Engineer: The target is a bacterial NifU family protein, with this sequence: MKEQLIDLNDHMATIEQRVLEVLHNVNWMLEAHDSSAELIEVNGNTVIIRCIGACADCETDCVGVAFQERMPDIELILQ

The starting binder is a nanobody, numbered sequentially along its chain: EVQLQASGGGLVQAGGSLRLSCAASRSIEGFLYSGWYRQAPGKQRELVASIFVRGTTYYPDSVKGRFAISRDNAENTVYLQMNSLKPEDTAVYYCNTGDAEDGQFWGQGTQVTVSS

The two are predicted to dock like this:
Amino acid sequence: MKEQLIDLNDHMATIEQRVLEVLHNVNWMLEAHDSSAELIEVNGNTVIIRCIGACADCETDCVGVAFQERMPDIELILQ
Amino acid sequence: EVQLQASGGGLVQAGGSLRLSCAASRSIEGFLYSGWYRQAPGKQRELVASIFVRGTTYYPDSVKGRFAISRDNAENTVYLQMNSLKPEDTAVYYCNTGDAEDGQFWGQGTQVTVSS
């Protein structure tokens, strides 16, 4: 096994991939409520997600909690 | 892994009420979502009630004011109270629950038939 230094590009790709996986895992619930969530930007540890549809009824409860559980180290901004 | 068992369906006259139960095989406290869906013959499955991890509920207009979802975490059970039932509520009713890691789990259906 080769040990490699972690650089910002590898870190950014890893965060983006994890974000997309979390969004995929909750998409079934969002679609059931005529809603969706879109990744807008990953900037360091800050992740900006735009919620489309009835955000107050479902996205705040489950998208926020999902990221708190799966990616507690990021700063999540829901727009 | 969670196994869900839906029960409480049956035959009821229009205007009547039924309460469906969805019992989970283990704790679902902290799961993102639980919900009830229905499917009539020849139609696509549709959502009829949702309860989210923090207690917010959602209902489509077709059942709003008539159906009420609730959750009893001590009993690991989600309920659907259906009031003022109409023939168009006739369907097989299914429950689900899920989280961000494993997605969703579905129960077996329970038949609800509303006669006019």
């Amino acid at each position: 096994m080769k040990e490699q230094l972690i650089d910002l590009n590898d870190h950014m790709a890893t965060i983006e991939q994890r974000v997309l996986e979390v969004l995929h895992n909750v998409n079934w619930m969002l679609e059931a409520h005529d809603s969706s969530a879109e990744l807008i930007e990953v900037n360091g540890n800050t992740v900006i997600i735009r919620c489309i549809g009835a955000c107050a009824d479902c996205e705040t409860d489950c998208v926020g909690v999902a990221f708190q559980e799966r990616m507690p180290d990021i700063e999540l901004i829901l727009q | 892994e969670v196994q869900l068992q839906a029960s409480g369906g049956g035959l009821v006259q229009a205007g009547g009420s039924l309460r469906l139960s969805c019992a989970a095989s283990r704790s679902i406290e902290g799961f993102l979502y639980s919900g009830w869906y229905r499917q009539a013959p020849g139609k696509q499955r549709e959502l009829v009630a949702s309860i989210f991890v923090r207690g917010t509920t959602y209902y489509p207009d077709s059942v709003k004011g008539r159906f009420a979802i609730s959750r009893d975490n001590a009993e690991n059970t989600v309920y659907l109270q259906m009031n003022s039932l109409k023939p168009e509520d006739t369907a097989v009713y299914y429950c689900n629950t899920g989280d961000a890691e494993d997605g969703q789990f579905w129960g077996q259906g329970t038949q609800v038939t509303v006669s006019s």

Analyst: All the structures here are computer models, and each effect on binding is predicted from those models rather than measured.

Engineer: The first candidate swaps F52→W in the binder's CDR2. What happens?

Analyst: It is a poorer predicted binder. Tryptophan lies against the same target residues as phenylalanine: M29, H33, C58, D61 and C62. Elsewhere, binder E101 gains a backbone hydrogen bond to target N25, while binder Y37 leaves target A32. The larger ring may shift how the nanobody sits. The starting sequence remains the working design.

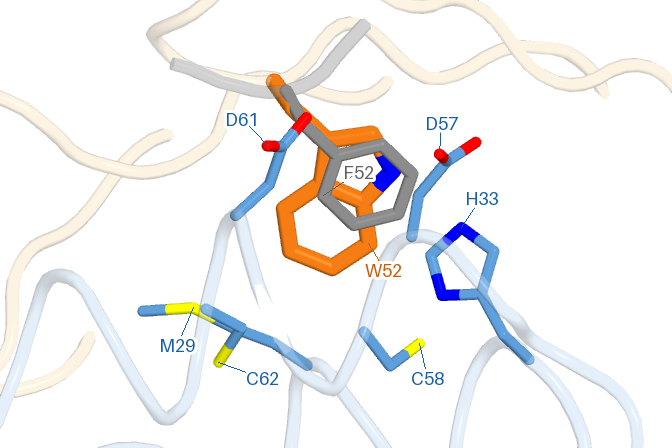
F52→W, with the old side chain in gray, the new one in orange, and target residues including M29, H33 and C62 in blue. Dashes in these pictures mark polar contacts in a single prediction; the discussion ignores those that don't recur across predictions.

Engineer: What about F52→I?

Analyst: That swap is predicted to weaken binding. No reliable pose emerges, so its contacts are unknown. Isoleucine is hydrophobic but branched, and may be unable to replace the flat face of the ring.

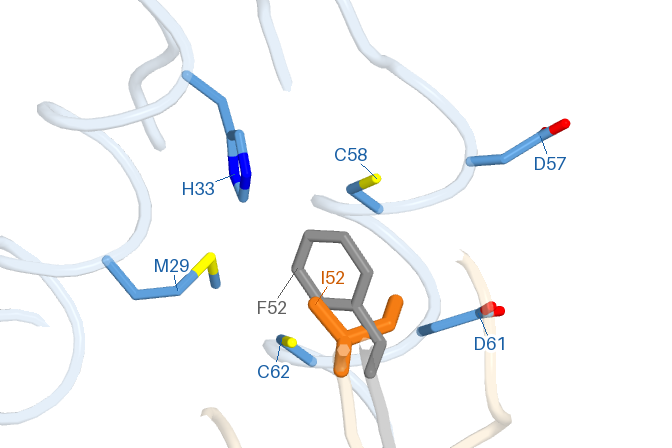
F52→I near target M29, H33, C58 and C62.

Engineer: And F52→H?

Analyst: Predicted binding is greatly reduced, again without a dependable pose. Histidine is flat, but smaller and more polar than phenylalanine, which may suit the target's methionine and cysteines poorly. The binder keeps F52.

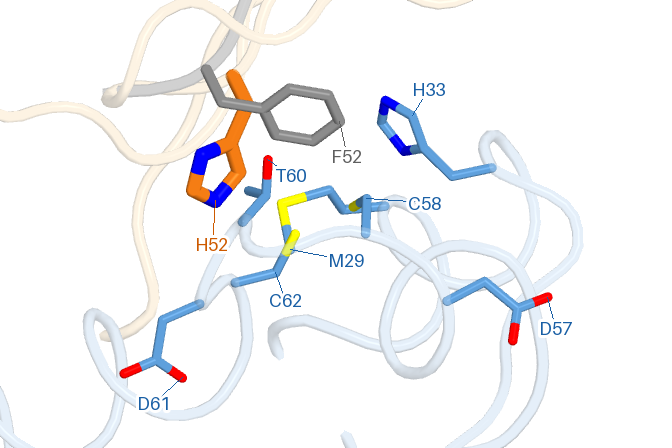
F52→H beside target M29, H33, D61 and C62.

Engineer: What does S50→Y do, also in CDR2?

Analyst: It is predicted to be very damaging. Binder S50 rests against target H33 and hydrogen-bonds to it. The tyrosine variant cannot be placed with confidence, so crowding of that close contact is only a possible explanation. Serine stays.

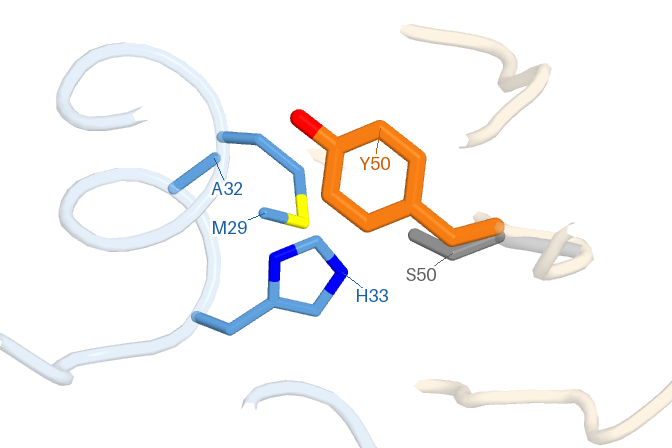
S50→Y, overlaid on the earlier design's pose, with target M29, A32 and H33.

Engineer: How does Y33→G in CDR1 fare?

Analyst: It is predicted to be tolerated. Binder Y33 lies against target W28, M29 and H33, whereas glycine only grazes the first two. Binder Y37 and L47 also lose their contacts with target A32 and H33. In exchange, binder L32 reaches target V26, binder N96 meets target W28, and the binder's E101 backbone bonds to target N25. These shifts may cancel out, and the swap is not adopted.

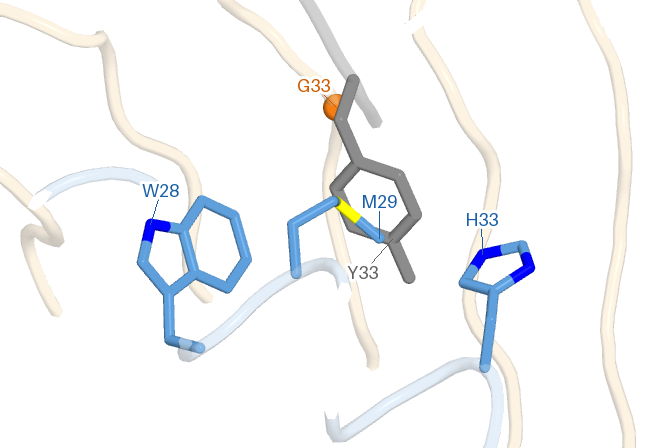
Y33→G facing target W28, M29 and H33.

Engineer: What comes of R54→T in CDR2?

Analyst: Predicted binding is improved. Arginine lies along target D61 and V65, while threonine only brushes target C58 and D61. Around it, binder F52 trades target D61 for E59, binder V53 gains target C62, and binder T56 loses its hydrogen bond to target D61. Farther away, binder N96 picks up target W28. Removing the long side chain may let the loop settle more favorably. This becomes the working design.

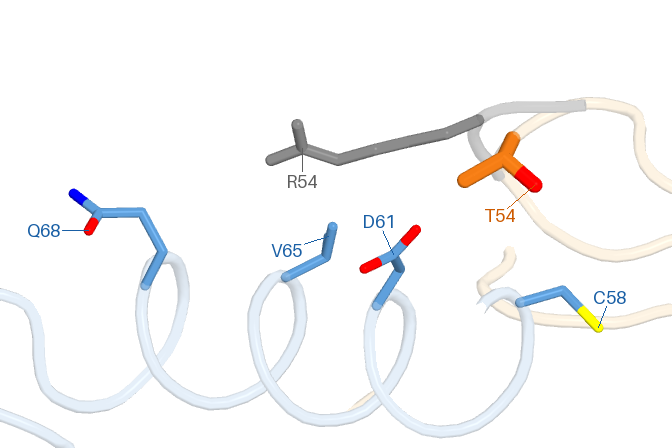
R54→T with target C58, D61, V65 and Q68.

Engineer: With T54 in place, what does F52→Y do?

Analyst: It gives a much poorer predicted binder. Tyrosine keeps the contacts with target M29, C58, E59 and C62, but hydrogen-bonds to target H33 instead of packing against it. Binder S50, V53 and N96 lose their packing with target H33, C62 and W28, respectively. Accommodating the hydroxyl seems to cost more than its bond returns.

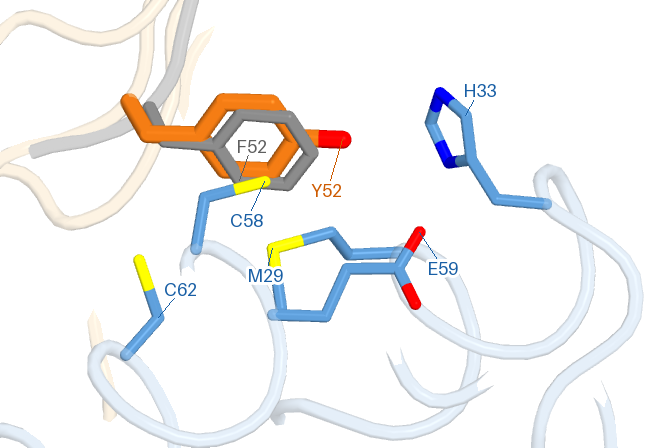
F52→Y among target M29, H33, C58, E59 and C62.

Engineer: And F52→S?

Analyst: It is predicted to weaken binding sharply. Serine hardly reaches target C58 and C62 and gives up the ring's other contacts. Binder S50 also stops packing against target H33, and binder N96 leaves target W28. So small a side chain probably leaves a gap. Phenylalanine stays.

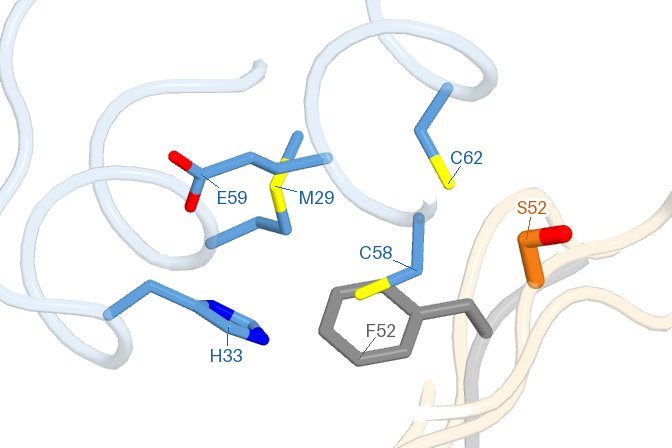
F52→S shown with target M29, H33, C58 and C62.

Engineer: Back in CDR1, what about Y33→M?

Analyst: That is predicted to be advantageous. Methionine covers target W28, M29 and H33, as tyrosine does. Binder L47 gains target A32, and binder A100 gains a backbone hydrogen bond to target R70, although binder S50 and V53 lose packing with target H33 and C62. A flexible, nonpolar chain may follow this helical surface better than a rigid ring. M33 joins T54 in the working design.

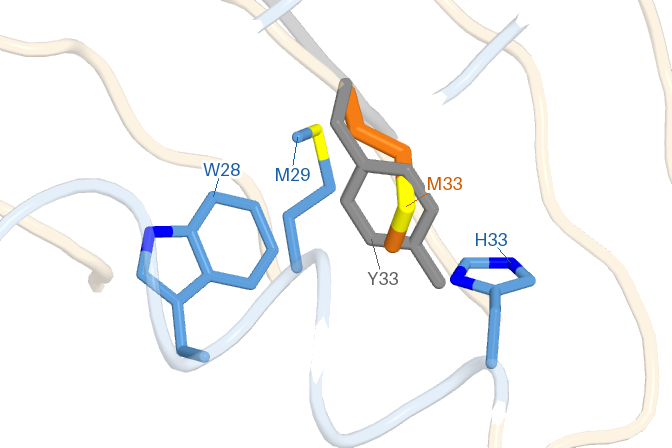
Y33→M beside target W28, M29 and H33.

Engineer: How does T56→L in CDR2 compare?

Analyst: Predicted binding is essentially unchanged. Both side chains rest on target C58, so leucine's extra hydrophobic surface finds no new partner. The binder keeps T56.

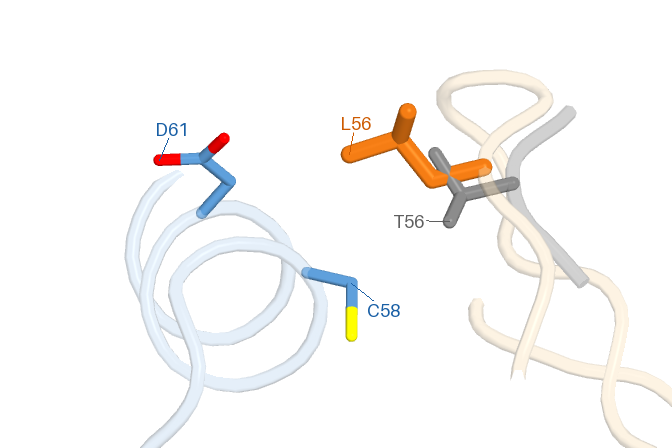
T56→L near target C58 and D61.

Engineer: What happens with G103→Q in CDR3?

Analyst: It is predicted to be harmless. Glycine skims target N25 and W28, and glutamine makes no lasting contact. Backbone hydrogen bonds are redistributed: binder A100 loses those to target N25 and R70, while binder D99 and D102 gain bonds to target W28 and N25, respectively. Binder S50 regains packing with target H33, and binder L32 leaves target A66. The exchange looks roughly even, and G103 stays.

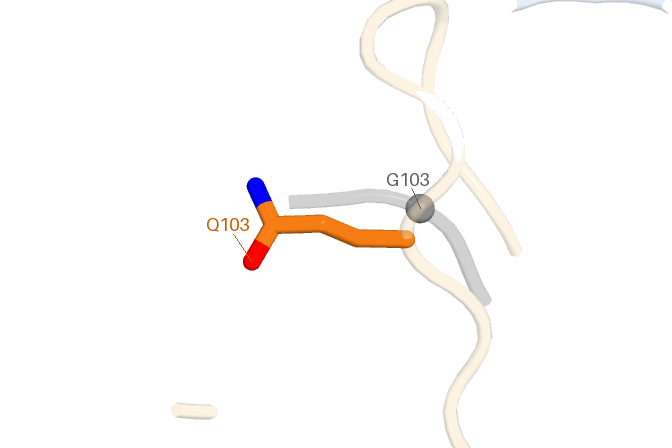
G103→Q, with the old binder overlaid on the new pose and no target residue near enough to draw.

Engineer: What does S50→Y do in the present working design?

Analyst: Predicted binding is greatly reduced. Serine hydrogen-bonds to target H33, whereas tyrosine bonds to target H33 and E59 and presses against A32 and H33. However, binder M33 and L47 both lose target H33, and binder Y37 loses target A32. The bulky ring appears to make its contacts by displacing its neighbors, and the swap is dropped.

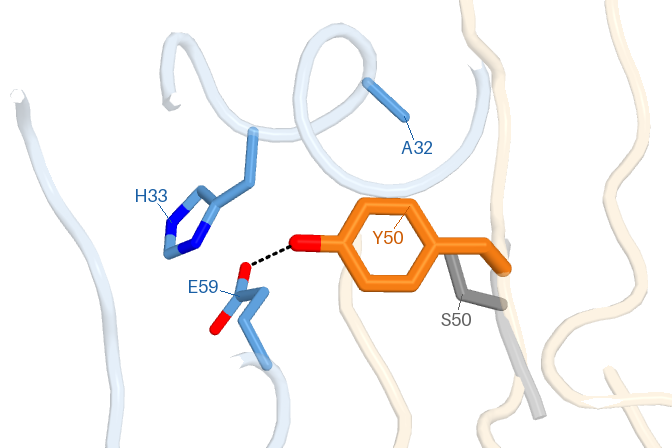
S50→Y with target A32, H33 and E59.

Engineer: And F52→Y, now that the binder has M33?

Analyst: It is predicted to be harmful. Tyrosine hydrogen-bonds to target H33 and sits against target C58, D61 and C62, but lacks phenylalanine's packing with target M29, H33 and E59. In both backgrounds, a polar bond seems a poor substitute for the fit of the plain ring. F52 stays.

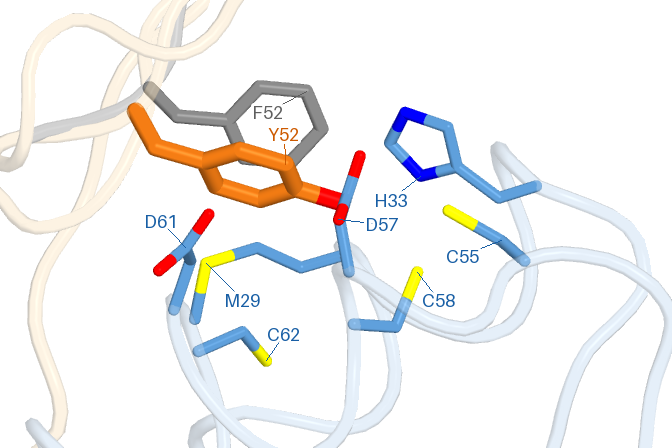
F52→Y near target M29, H33, C58, D61 and C62.

Engineer: What is the effect of D102→P in CDR3?

Analyst: This candidate is a far poorer predicted binder. Aspartate only grazes target N25, and the variant has no trustworthy pose, so contacts do not explain the loss. Proline restricts the backbone and removes an amide hydrogen, which might distort the loop beside its bonds to target N25. D102 stays.

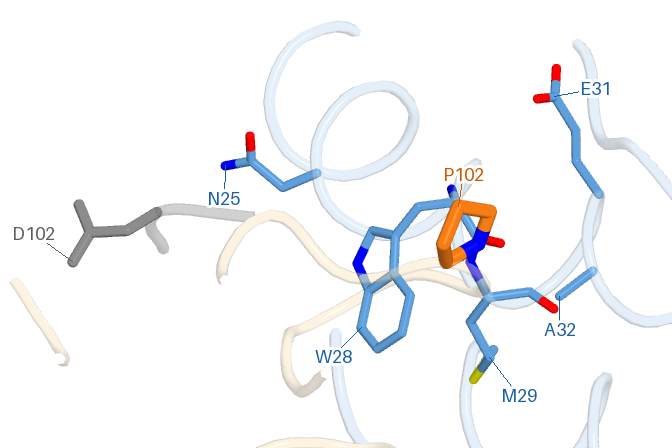
D102→P, overlaid on the earlier design's pose, near target N25, W28 and M29.

Engineer: What about G98→S together with G103→D, both in CDR3?

Analyst: The pair is predicted to be very harmful. Binder G98 brushes target W28, while serine has no stable contact. At binder position 103, faint contacts move from target N25 and W28 to H24 and N25. Binder Q104 gains a hydrogen bond to target W28 and binder S50 packs against target H33, but binder Y37 loses target A32 and binder E101 loses its backbone bond to target N25. The loop may need a glycine's flexibility, though neither swap can be blamed alone. Both are dropped.

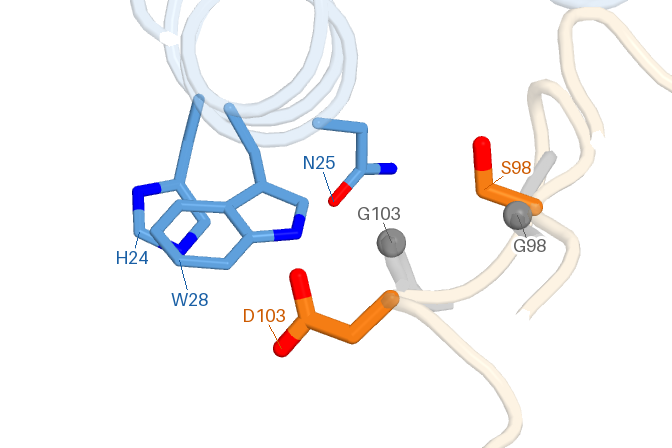
G98→S and G103→D with target H24, N25 and W28.

Engineer: And E101→A together with Q104→V, in the same loop?

Analyst: They are predicted to strengthen binding. Alanine keeps glutamate's backbone hydrogen bond to target N25 and its contact with target R70, while valine takes over glutamine's place against target W28. Binder A100 loses its backbone bond to target R70, so the contacts do not explain the gain. Small nonpolar side chains may suit these spots, particularly beside the tryptophan ring, but the credit cannot be divided. Both enter the working design.

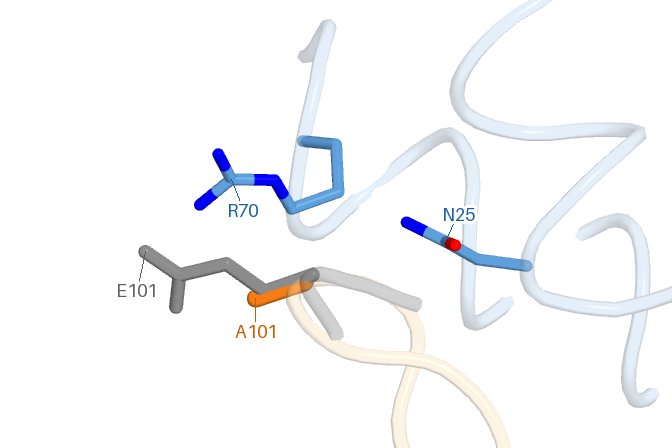
E101→A beside target N25 and R70.

Engineer: How does D99→E in CDR3 fare?

Analyst: It is predicted to be tolerated. Aspartate makes only slight contact with target N25. The longer glutamate brings its negative charge near target E69, but any repulsion seems too small to matter overall. The binder keeps D99.

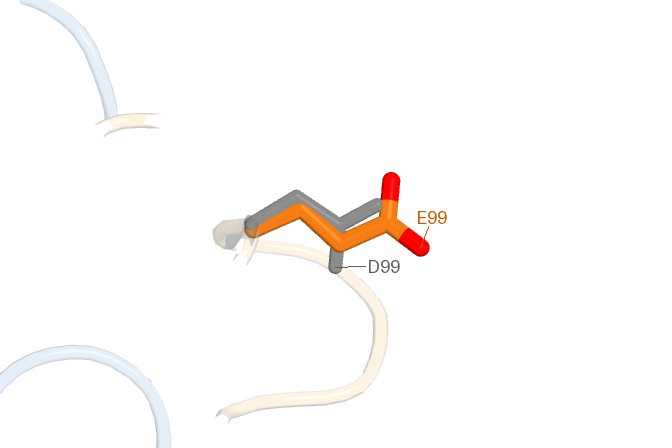
D99→E, with no target residue close enough to be drawn.

Engineer: What about Y58→T in CDR2 combined with A100→Q in CDR3?

Analyst: Predicted binding is about unchanged. Binder Y58 leans on target H33, whereas threonine only skims target H33 and C58. Glutamine keeps alanine's backbone bond to target N25 and its contacts with target A66 and R70, and adds packing and a hydrogen bond with target E69. A gain in one loop may offset a loss in the other, but neither swap appears alone. Neither is carried forward.

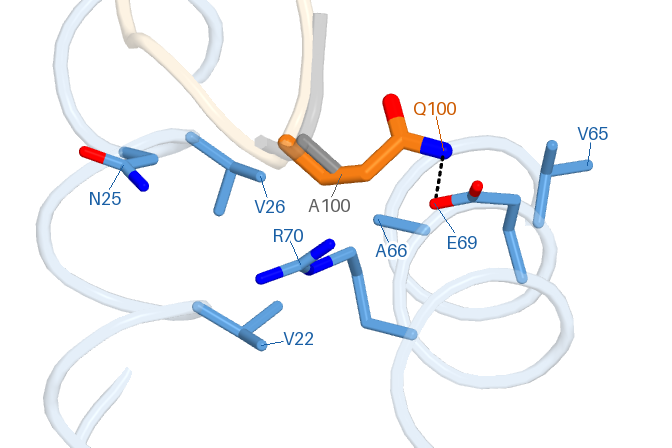
A100→Q among target N25, A66, E69 and R70.

Engineer: What does M33→L in CDR1 do?

Analyst: It is predicted to weaken binding. Leucine touches target W28, M29 and H33 just as methionine does, but binder Y37 loses target A32 and binder N96 loses target W28. Its branched shape may hold the neighboring surfaces apart. Methionine stays.

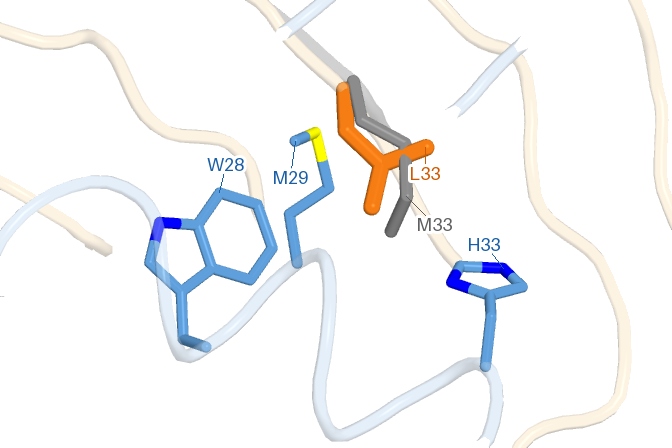
M33→L facing target W28, M29 and H33.

Engineer: Which design comes out best overall?

Analyst: The one carrying Y33→M, R54→T, E101→A and Q104→V. It is a far better predicted binder than the start, with a confidently modelled interface. Its sequence is: EVQLQASGGGLVQAGGSLRLSCAASRSIEGFLMSGWYRQAPGKQRELVASIFVTGTTYYPDSVKGRFAISRDNAENTVYLQMNSLKPEDTAVYYCNTGDAADGVFWGQGTQVTVSS

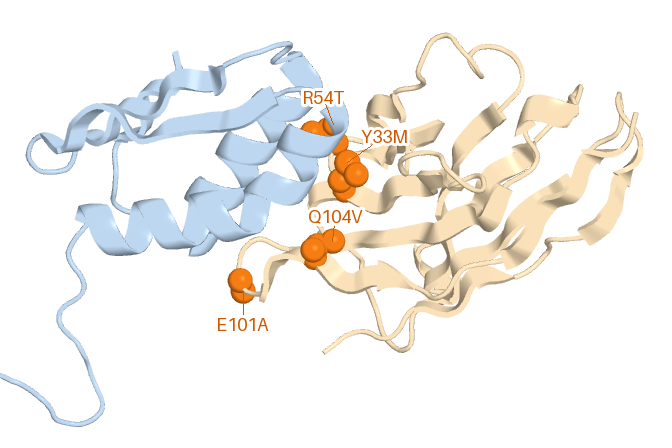
The whole final complex, with the target in pale blue, the binder in pale orange, and side chains that differ from the start as orange spheres.

Engineer: So what does this target want from a binder?

Analyst: The predictions favor close, largely nonpolar packing around target W28, M29 and H33. Binder position 52 spans from target M29 and H33 to C58, E59 and C62, and prefers phenylalanine to every alternative tried. Binder position 33 does best with flexible methionine, and position 50 with a small serine that hydrogen-bonds to target H33. Binder Y37, L47 and Y58 surround target A32 and H33, while binder L32 and V53 cover target V65. At binder position 54, short threonine is favored over arginine.

In CDR3, the favored arrangement has binder A100 and A101 bonding to target N25 through their backbones and resting on target R70, with binder N96 and V104 against target W28. Binder positions 56, 99 and 103 each accept a single swap with no predicted gain.

The predictions argue against tyrosine at binder position 50 or 52, leucine at 33, proline at 102, and G98→S combined with G103→D. They also favor judging a swap by what happens to its neighbors, since a new hydrogen bond can come with poorer predicted binding when the surrounding packing is lost.